The target is a Cupin 2 conserved barrel domain-containing protein from the Parcubacteria group.

Target sequence: MSNLSLCVYIPKKVTDDTLAVSPMQGKRLLEPFKSASGSSAIYVLEDCEVDNEFEVHRHEADLWICLEGEVEFEVEGELIDPWTKKNADGSENTLELKAKQGAARGTKKYTLHRGDILLIPAGQPHTHRTLTSARLYIIKIPQSEVPLSDVPGLK

Starting minibinder sequence: MTFDELIAQLIQVALAARRELRRLERRRARLDPGDPREVARLERDLRRNREQVVAQARQVIARYN

Predicted complex (target, then binder):
């Protein structure tokens, strides 16, 4: 019985072929990255005319790299009336917090274009929105859990 | 450094971070929770881990630019 994660192999041509297809309305994680990701933590997100809720990940950094298009990120600050996500079994997932669109104060904004990189450490509030479309690598980098008391805006 | 090299290096940062976190979690599992010095040492090392991961990623990004 193996306790090891399987290797994930995604050659550059696969990425290029995926990006050659025109974006679709909405938000989705692109194949084959979604299926191949498993525990590898590498995704390509496609957003087309999307305004996302705010999130906090207490256990990982997000490394975002814009591959195509234009996307505005809002980061840092304090969430307003955040809630914890539920696990599939209905229990609370306190490692993940969300808040409604616009429900943050004191944020910073960054617009990413192709080649721009944004590193969001664990515990930092963040969201992003696209007026037209964007495709983004997401590399999730594990970090030790930020105490809930250190997450901005929890009162 | 090329874009492909940047991505490869950032993946290595993520893999190294995963290995170190697993080591710290195994240490936590063996920890005597009634020993406050060991608890404090582990908490310090967990905080250092968070800082080191971000610092390593920043160094890779800086070399790309």
């Amino acid at each position: 019985m193996s306790n090891l994660s399987l290797c994930v192999y995604i050659p550059k041509k696969v990425t290029d072929d995926t990006l050659a297809v025109s974006p679709m309305q909405g938000k989705r994680l692109l194949e084959p990255f979604k299926s191949a990701s498993g525990s590898s933590a590498i995704y390509v997100l496609e957003d087309c005319e999307v305004d996302n809720e705010f999130e906090v990940h207490r256990h990982e950094a997000d490394l975002w790299i814009c591959l195509e298009g234009e996307v505005e990120f809002e980061v840092e600050g304090e969430l307003i009336d955040p809630w914890t996500k539920k696990n599939a079994d209905g229990s609370e997932n306190t490692l993940e917090l969300k808040a409604k669109q616009g429900a943050a104060r004191g944020t910073k904004k960054y617009t990413l274009h192709r080649g721009d990189i944004l590193l969001i450490p664990a515990g930092q509030p963040h969201t992003h929105r696209t007026l037209t479309s964007a495709r983004l690598y997401i590399i999730k980098i594990p970090q030790s859990e930020v105490p809930l008391s250190d997450v901005p805006g929890l009162k | 450094m090329t874009f492909d090299e940047l991505i490869a290096q950032l993946i290595q940062v993520a893999l190294a971070a995963r290995r170190e976190l697993r080591r710290l979690e195994r240490r936590r599992a063996r920890l005597d929770p009634g020993d406050p010095r060991e608890v404090a040492r582990l908490e310090r090392d967990l905080r250092r881990n968070r800082e080191q991961v971000v610092a390593q990623a920043r160094q890779v990004i800086a070399r790309y630019n």

All structures and outcomes here are predicted by a structural model, and although plausible, none has been checked by experiment.

Q: How does E25R, in the binder's first helix, compare with the starting design?

A: It scores above the start and becomes the current lead. E25 has no lasting contact with the target, whereas arginine just reaches the target's E145. Replacing a negative charge with a positive one near this glutamate probably helps. Other contacts shift too, with binder L10 now meeting the target's I139.

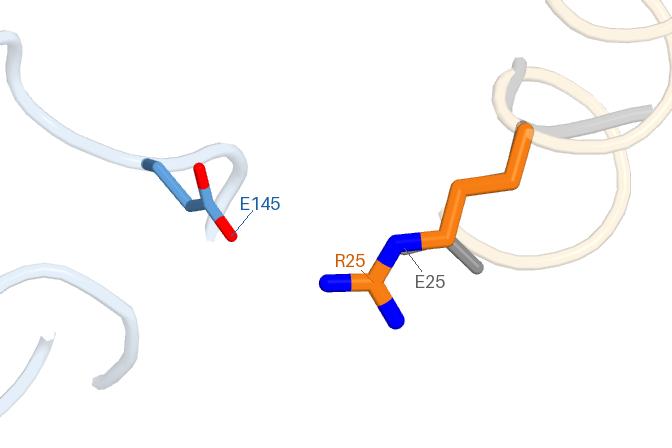
E25R beside the target's E145, with the old side chain gray, the new one orange and target residues blue. Each close-up shows one of several predicted models, with close polar atoms joined by dashes; the text counts only contacts that most of the models share.

Q: What does A14G, also in the first helix, do?

A: The calculation disfavors it. A14 rests against the target's I141, and without its methyl group the model cannot place the binder reliably. Glycine may both leave a gap and loosen the helix.

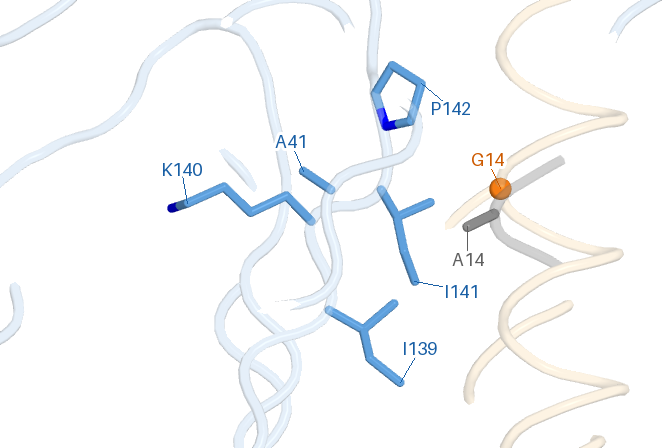
A14G with target residues A41 and I139 to P142.

Q: How does A14M+L15V+R50I+V53A fare?

A: It scores far below the current lead, with no dependable binding arrangement. In the lead, binder A14 and V53 touch the target's I141, L15 has no stable contact, and R50 hydrogen-bonds to the target's loop at Q143 and E145. Isoleucine cannot make side-chain hydrogen bonds and alanine offers less surface than valine, but no single mutation can be blamed.

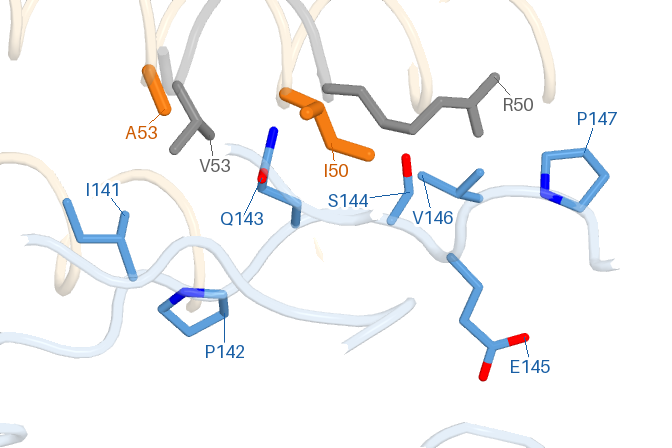
R50I and V53A laid onto the earlier design's pose, with target residues I141 to P147.

Q: What happens with V53T, in the second helix?

A: This design falls below the current lead. Valine touches the target's I141 and Q143, while threonine keeps only I141. Binder V13 also loses I141, and binder N49 loses its hydrogen bonds to the target's S144. Threonine is about the same size as valine, so its hydroxyl seems a poor match for this largely nonpolar spot.

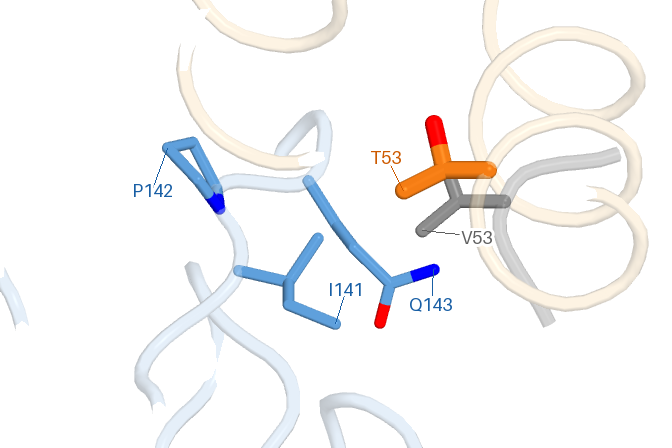
V53T with the target's I141, P142 and Q143.

Q: What is the effect of A14F?

A: It is disfavored, and the binder's placement becomes uncertain. A rigid ring may not fit where alanine's methyl meets the target's I141.

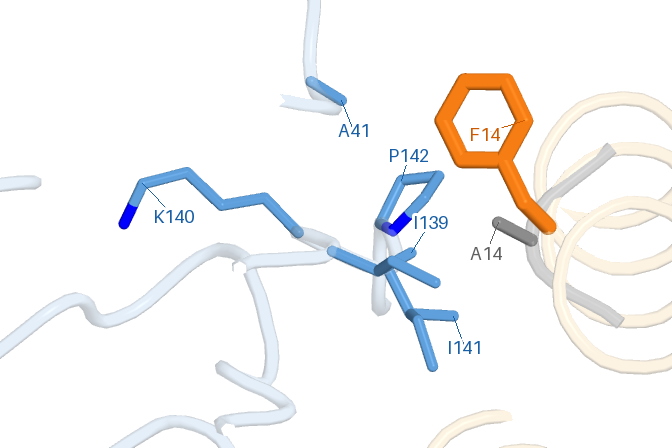
A14F with target residues A41 and I139 to P142.

Q: How does N49Y, in the second helix, score?

A: Far below the current lead. Asparagine hydrogen-bonds to both the backbone and the side chain of the target's S144. Tyrosine yields no trustworthy model of the complex, so whether lost bonds or poor fit is responsible stays open.

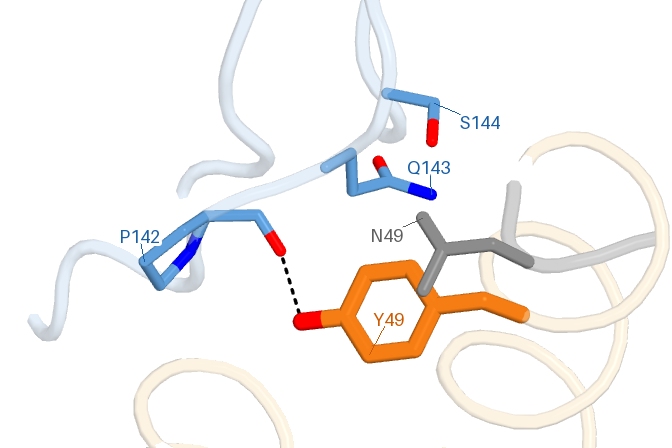
N49Y with the target's P142, Q143 and S144.

Q: What about L6I+I7F+I11Q+V13F, all in the first helix?

A: The calculation disfavors the set, although several contacts are added. Binder F7 reaches the target's I139 as well as Y137, Q11 meets I42, F13 keeps valine's contact with I141, and I6 only grazes I117. Binder A14, however, loses the target's I141. The larger rings may shift the helix, but the contacts do not clearly explain the drop.

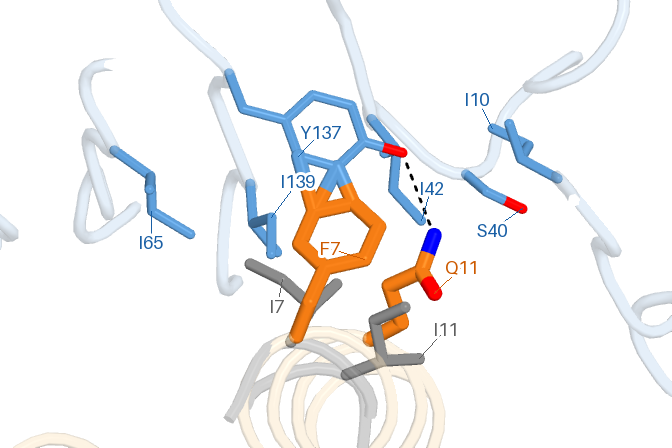
I7F and I11Q with the target's I10, S40, I42, I65, Y137 and I139.

Q: What does D4E, near the binder's N-terminus, do?

A: It scores about level with the current lead and is not kept. The longer glutamate lies against the target's K12, which aspartate only brushes. The charges are complementary, but such a pairing at the edge of an interface may be worth little.

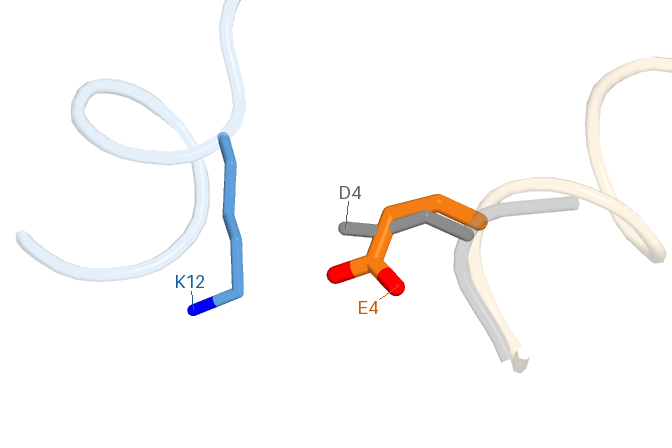
D4E with the target's K12.

Q: How does A14R fare?

A: The calculation strongly favors it, and it joins E25R in the current lead. Alanine's contact with the target's I141 gives way to a hydrogen bond to the backbone of the target's K140, and binder R50 gains contact with the target's E145. Unlike glycine or phenylalanine, arginine has a long, flexible chain with a hydrogen-bond donor at its tip, which probably lets it reach that backbone without crowding.

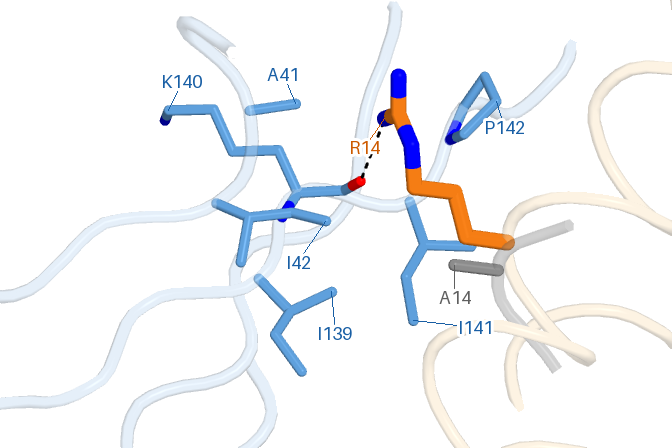
A14R with target residues A41, I42 and I139 to P142.

Q: What comes of D4E+R22A+L46Y+N49H?

A: The score hardly moves, so the current lead stays. Binder E4 skims the target's K12, and position 22 makes no lasting contact before or after. Y46 preserves leucine's contact and backbone hydrogen bond with the target's S144. H49 keeps the bond to that serine's backbone, loses the one to its side chain and leans on the target's Q143. The changes may be individually neutral or may cancel.

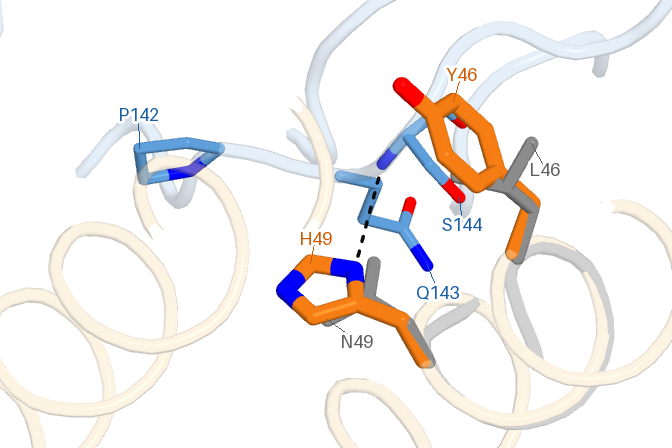
N49H and L46Y with the target's P142, Q143 and S144.

Q: What does D4E do alone, now that the binder carries R14?

A: Again the calculation has no clear preference, and the mutation is left out. Glutamate makes closer contact with the target's K12, to no evident benefit.

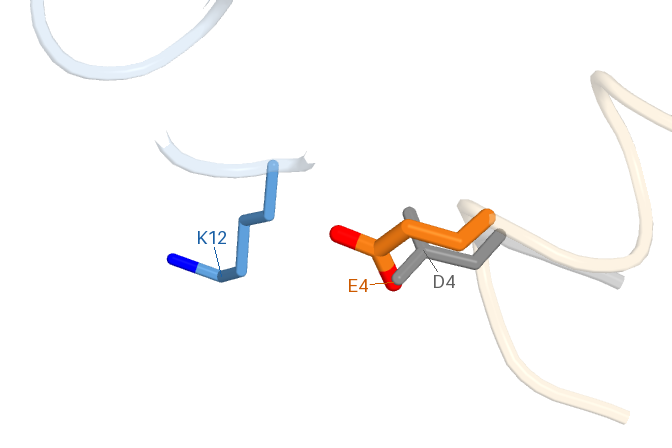
D4E with the target's K12.

Q: How does L46K, in the second helix, compare?

A: It roughly ties with the current lead and is not adopted. Lysine still lies against the target's S144, though the backbone hydrogen bond there is lost, as is binder L21's contact with the target's Q143. Lysine's carbon chain can apparently stand in for leucine.

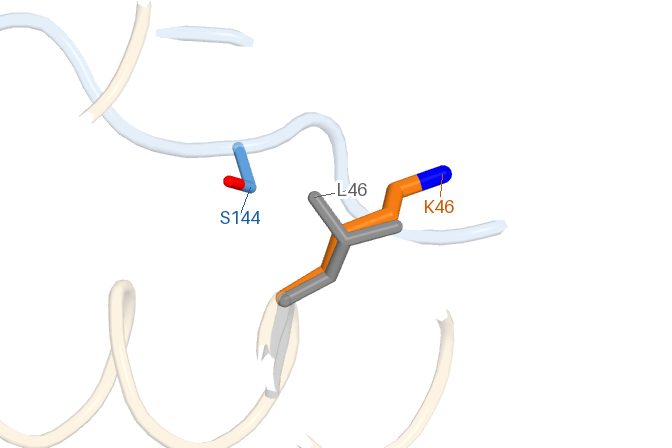
L46K with the target's S144.

Q: What is the result of F3L, at the start of the first helix?

A: It scores about the same, and F3 stays. Phenylalanine covers the target's I65, L67 and Y137, while leucine only grazes I65 and L67. Binder L6 and L21 gain contacts with the target's I117 and P142, which may compensate.

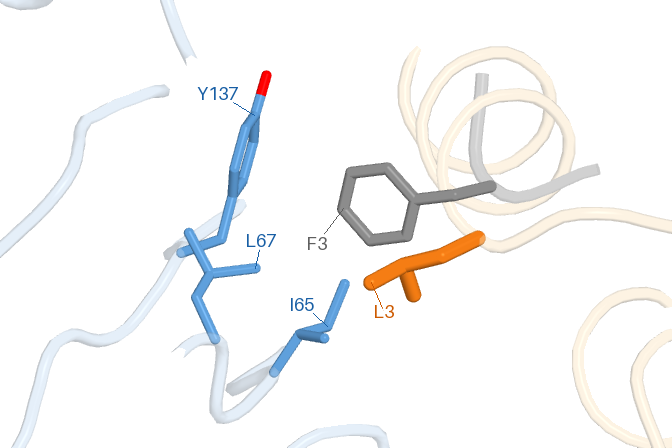
F3L with the target's I65, L67 and Y137.

Q: What happens with R50M, in the second helix?

A: It is strongly disfavored. Methionine retains the backbone hydrogen bond to the target's Q143 and the contacts with S144 and V146. It loses the target's E145, including the hydrogen bond to that residue's backbone. A long nonpolar chain is therefore not enough, and arginine's charged, hydrogen-bonding tip is the likely missing piece.

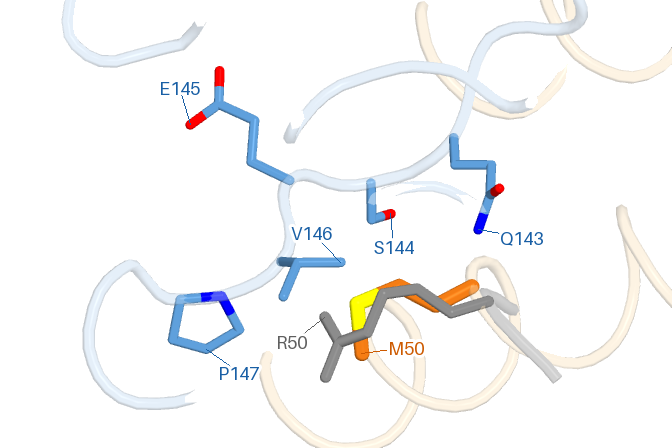
R50M with target residues Q143 to P147.

Q: How does N65D, at the binder's C-terminus, fare?

A: It scores below the current lead. Neither residue has a lasting contact with the target, so the contacts offer no explanation. An extra negative charge at the end of a helix may be unfavorable.

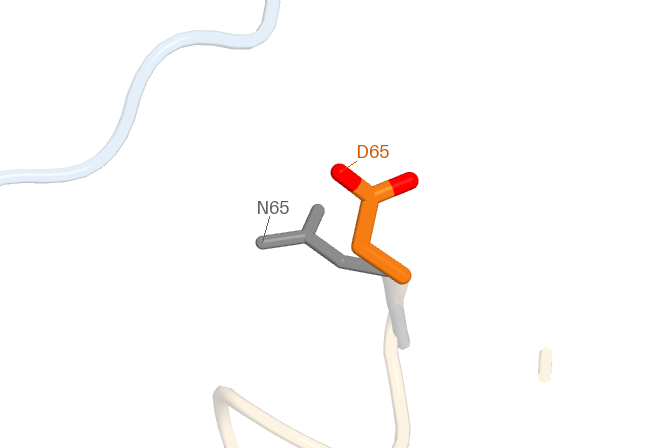
N65D, with no target residue close enough to be drawn.

Q: What does L15Q+R18K+L46K+N49F do?

A: The calculation favors it, and all four mutations enter the current lead. Binder K18 settles against the target's P142, which arginine only brushed. K46 keeps the contact and backbone hydrogen bond with the target's S144, and Q15, like leucine, has no stable partner. F49 trades asparagine's hydrogen bonds for contact with the target's Q143 and S144, and binder R50 also comes to rest against Q143.

No one mutation can take the credit, though L46K alone was neutral. Position 49 can evidently hold a ring, so the earlier N49Y result may reflect tyrosine's hydroxyl or the different surrounding sequence.

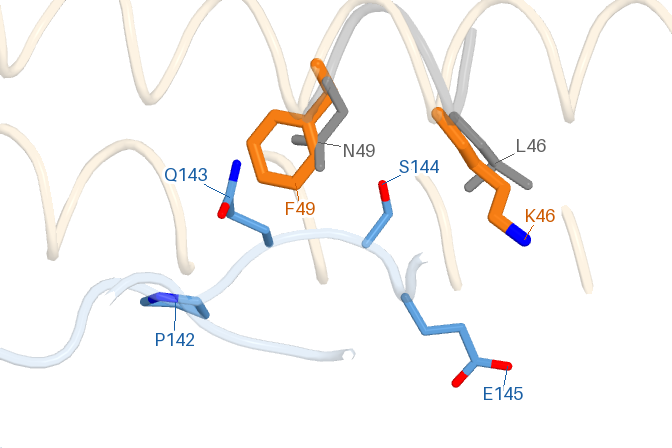
N49F and L46K with target residues P142 to E145.

Q: How does I11V+K46E+R50K+A57E score?

A: It lands far below the current lead, and the model finds no convincing placement. Valine shortens the contact that binder I11 makes with the target's I42. E46 brings negative charge near the target's E145, K50 lacks arginine's branched hydrogen-bonding tip, and E57 puts a charge where alanine meets the target's nonpolar L119. Any of these could contribute.

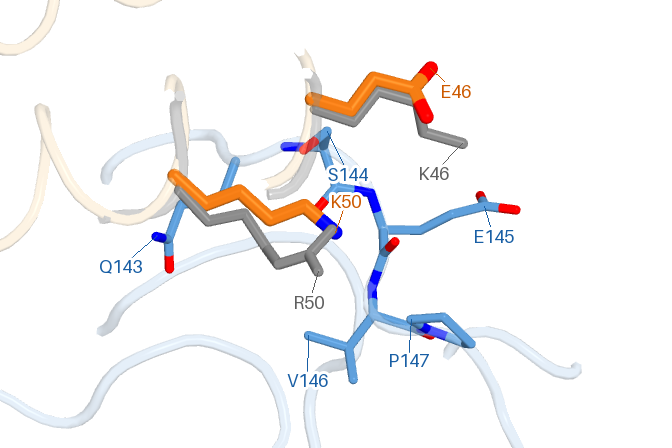
R50K and K46E laid onto the earlier design's pose, with target residues Q143 to P147.

The best design overall carries A14R+L15Q+R18K+E25R+L46K+N49F. It scores far above the start, and its interface is predicted with confidence.

Final sequence: MTFDELIAQLIQVRQAAKRELRRLRRRRARLDPGDPREVARLERDKRRFREQVVAQARQVIARYN

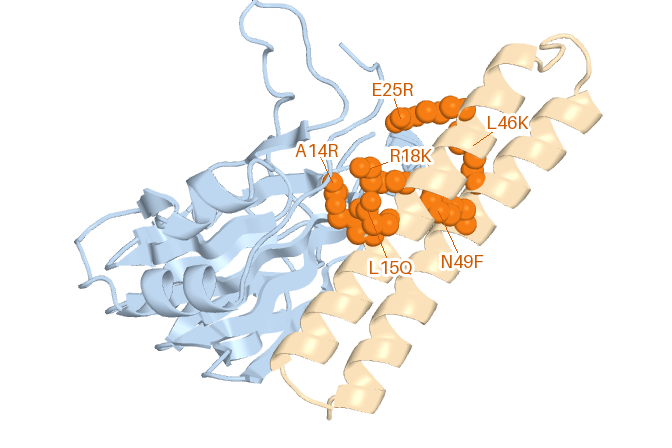
The whole final complex, with the target pale blue, the binder pale orange and side chains that differ from the start as orange spheres.

The predictions favor a binder that covers the target's nonpolar strands while hydrogen-bonding to its backbone. The clearest preferences are for arginine at binder position 14, reaching the target's K140, and at position 50, engaging the target's Q143 to V146 loop. Arginine at binder position 25, near the target's E145, also helps.

Nonpolar side chains carry the rest. Binder F3, I7, L10 and I11 cover the target's I42, L63, I65, L67, Y137 and I139, and binder V13 and V53 meet its I141. Binder V54, A57, I61 and Y64 line up along the target's P121, L119 and I117. Most of these were never varied alone. Binder positions 3, 4 and 46 tolerate the single substitutions tried, and K18 and F49 are favored as part of a group.

The calculation disfavors glycine or phenylalanine at binder position 14, methionine in place of R50, threonine at 53, aspartate at 65 and, in the one setting tried, tyrosine at 49. Added contact alone does not ensure a better predicted binder.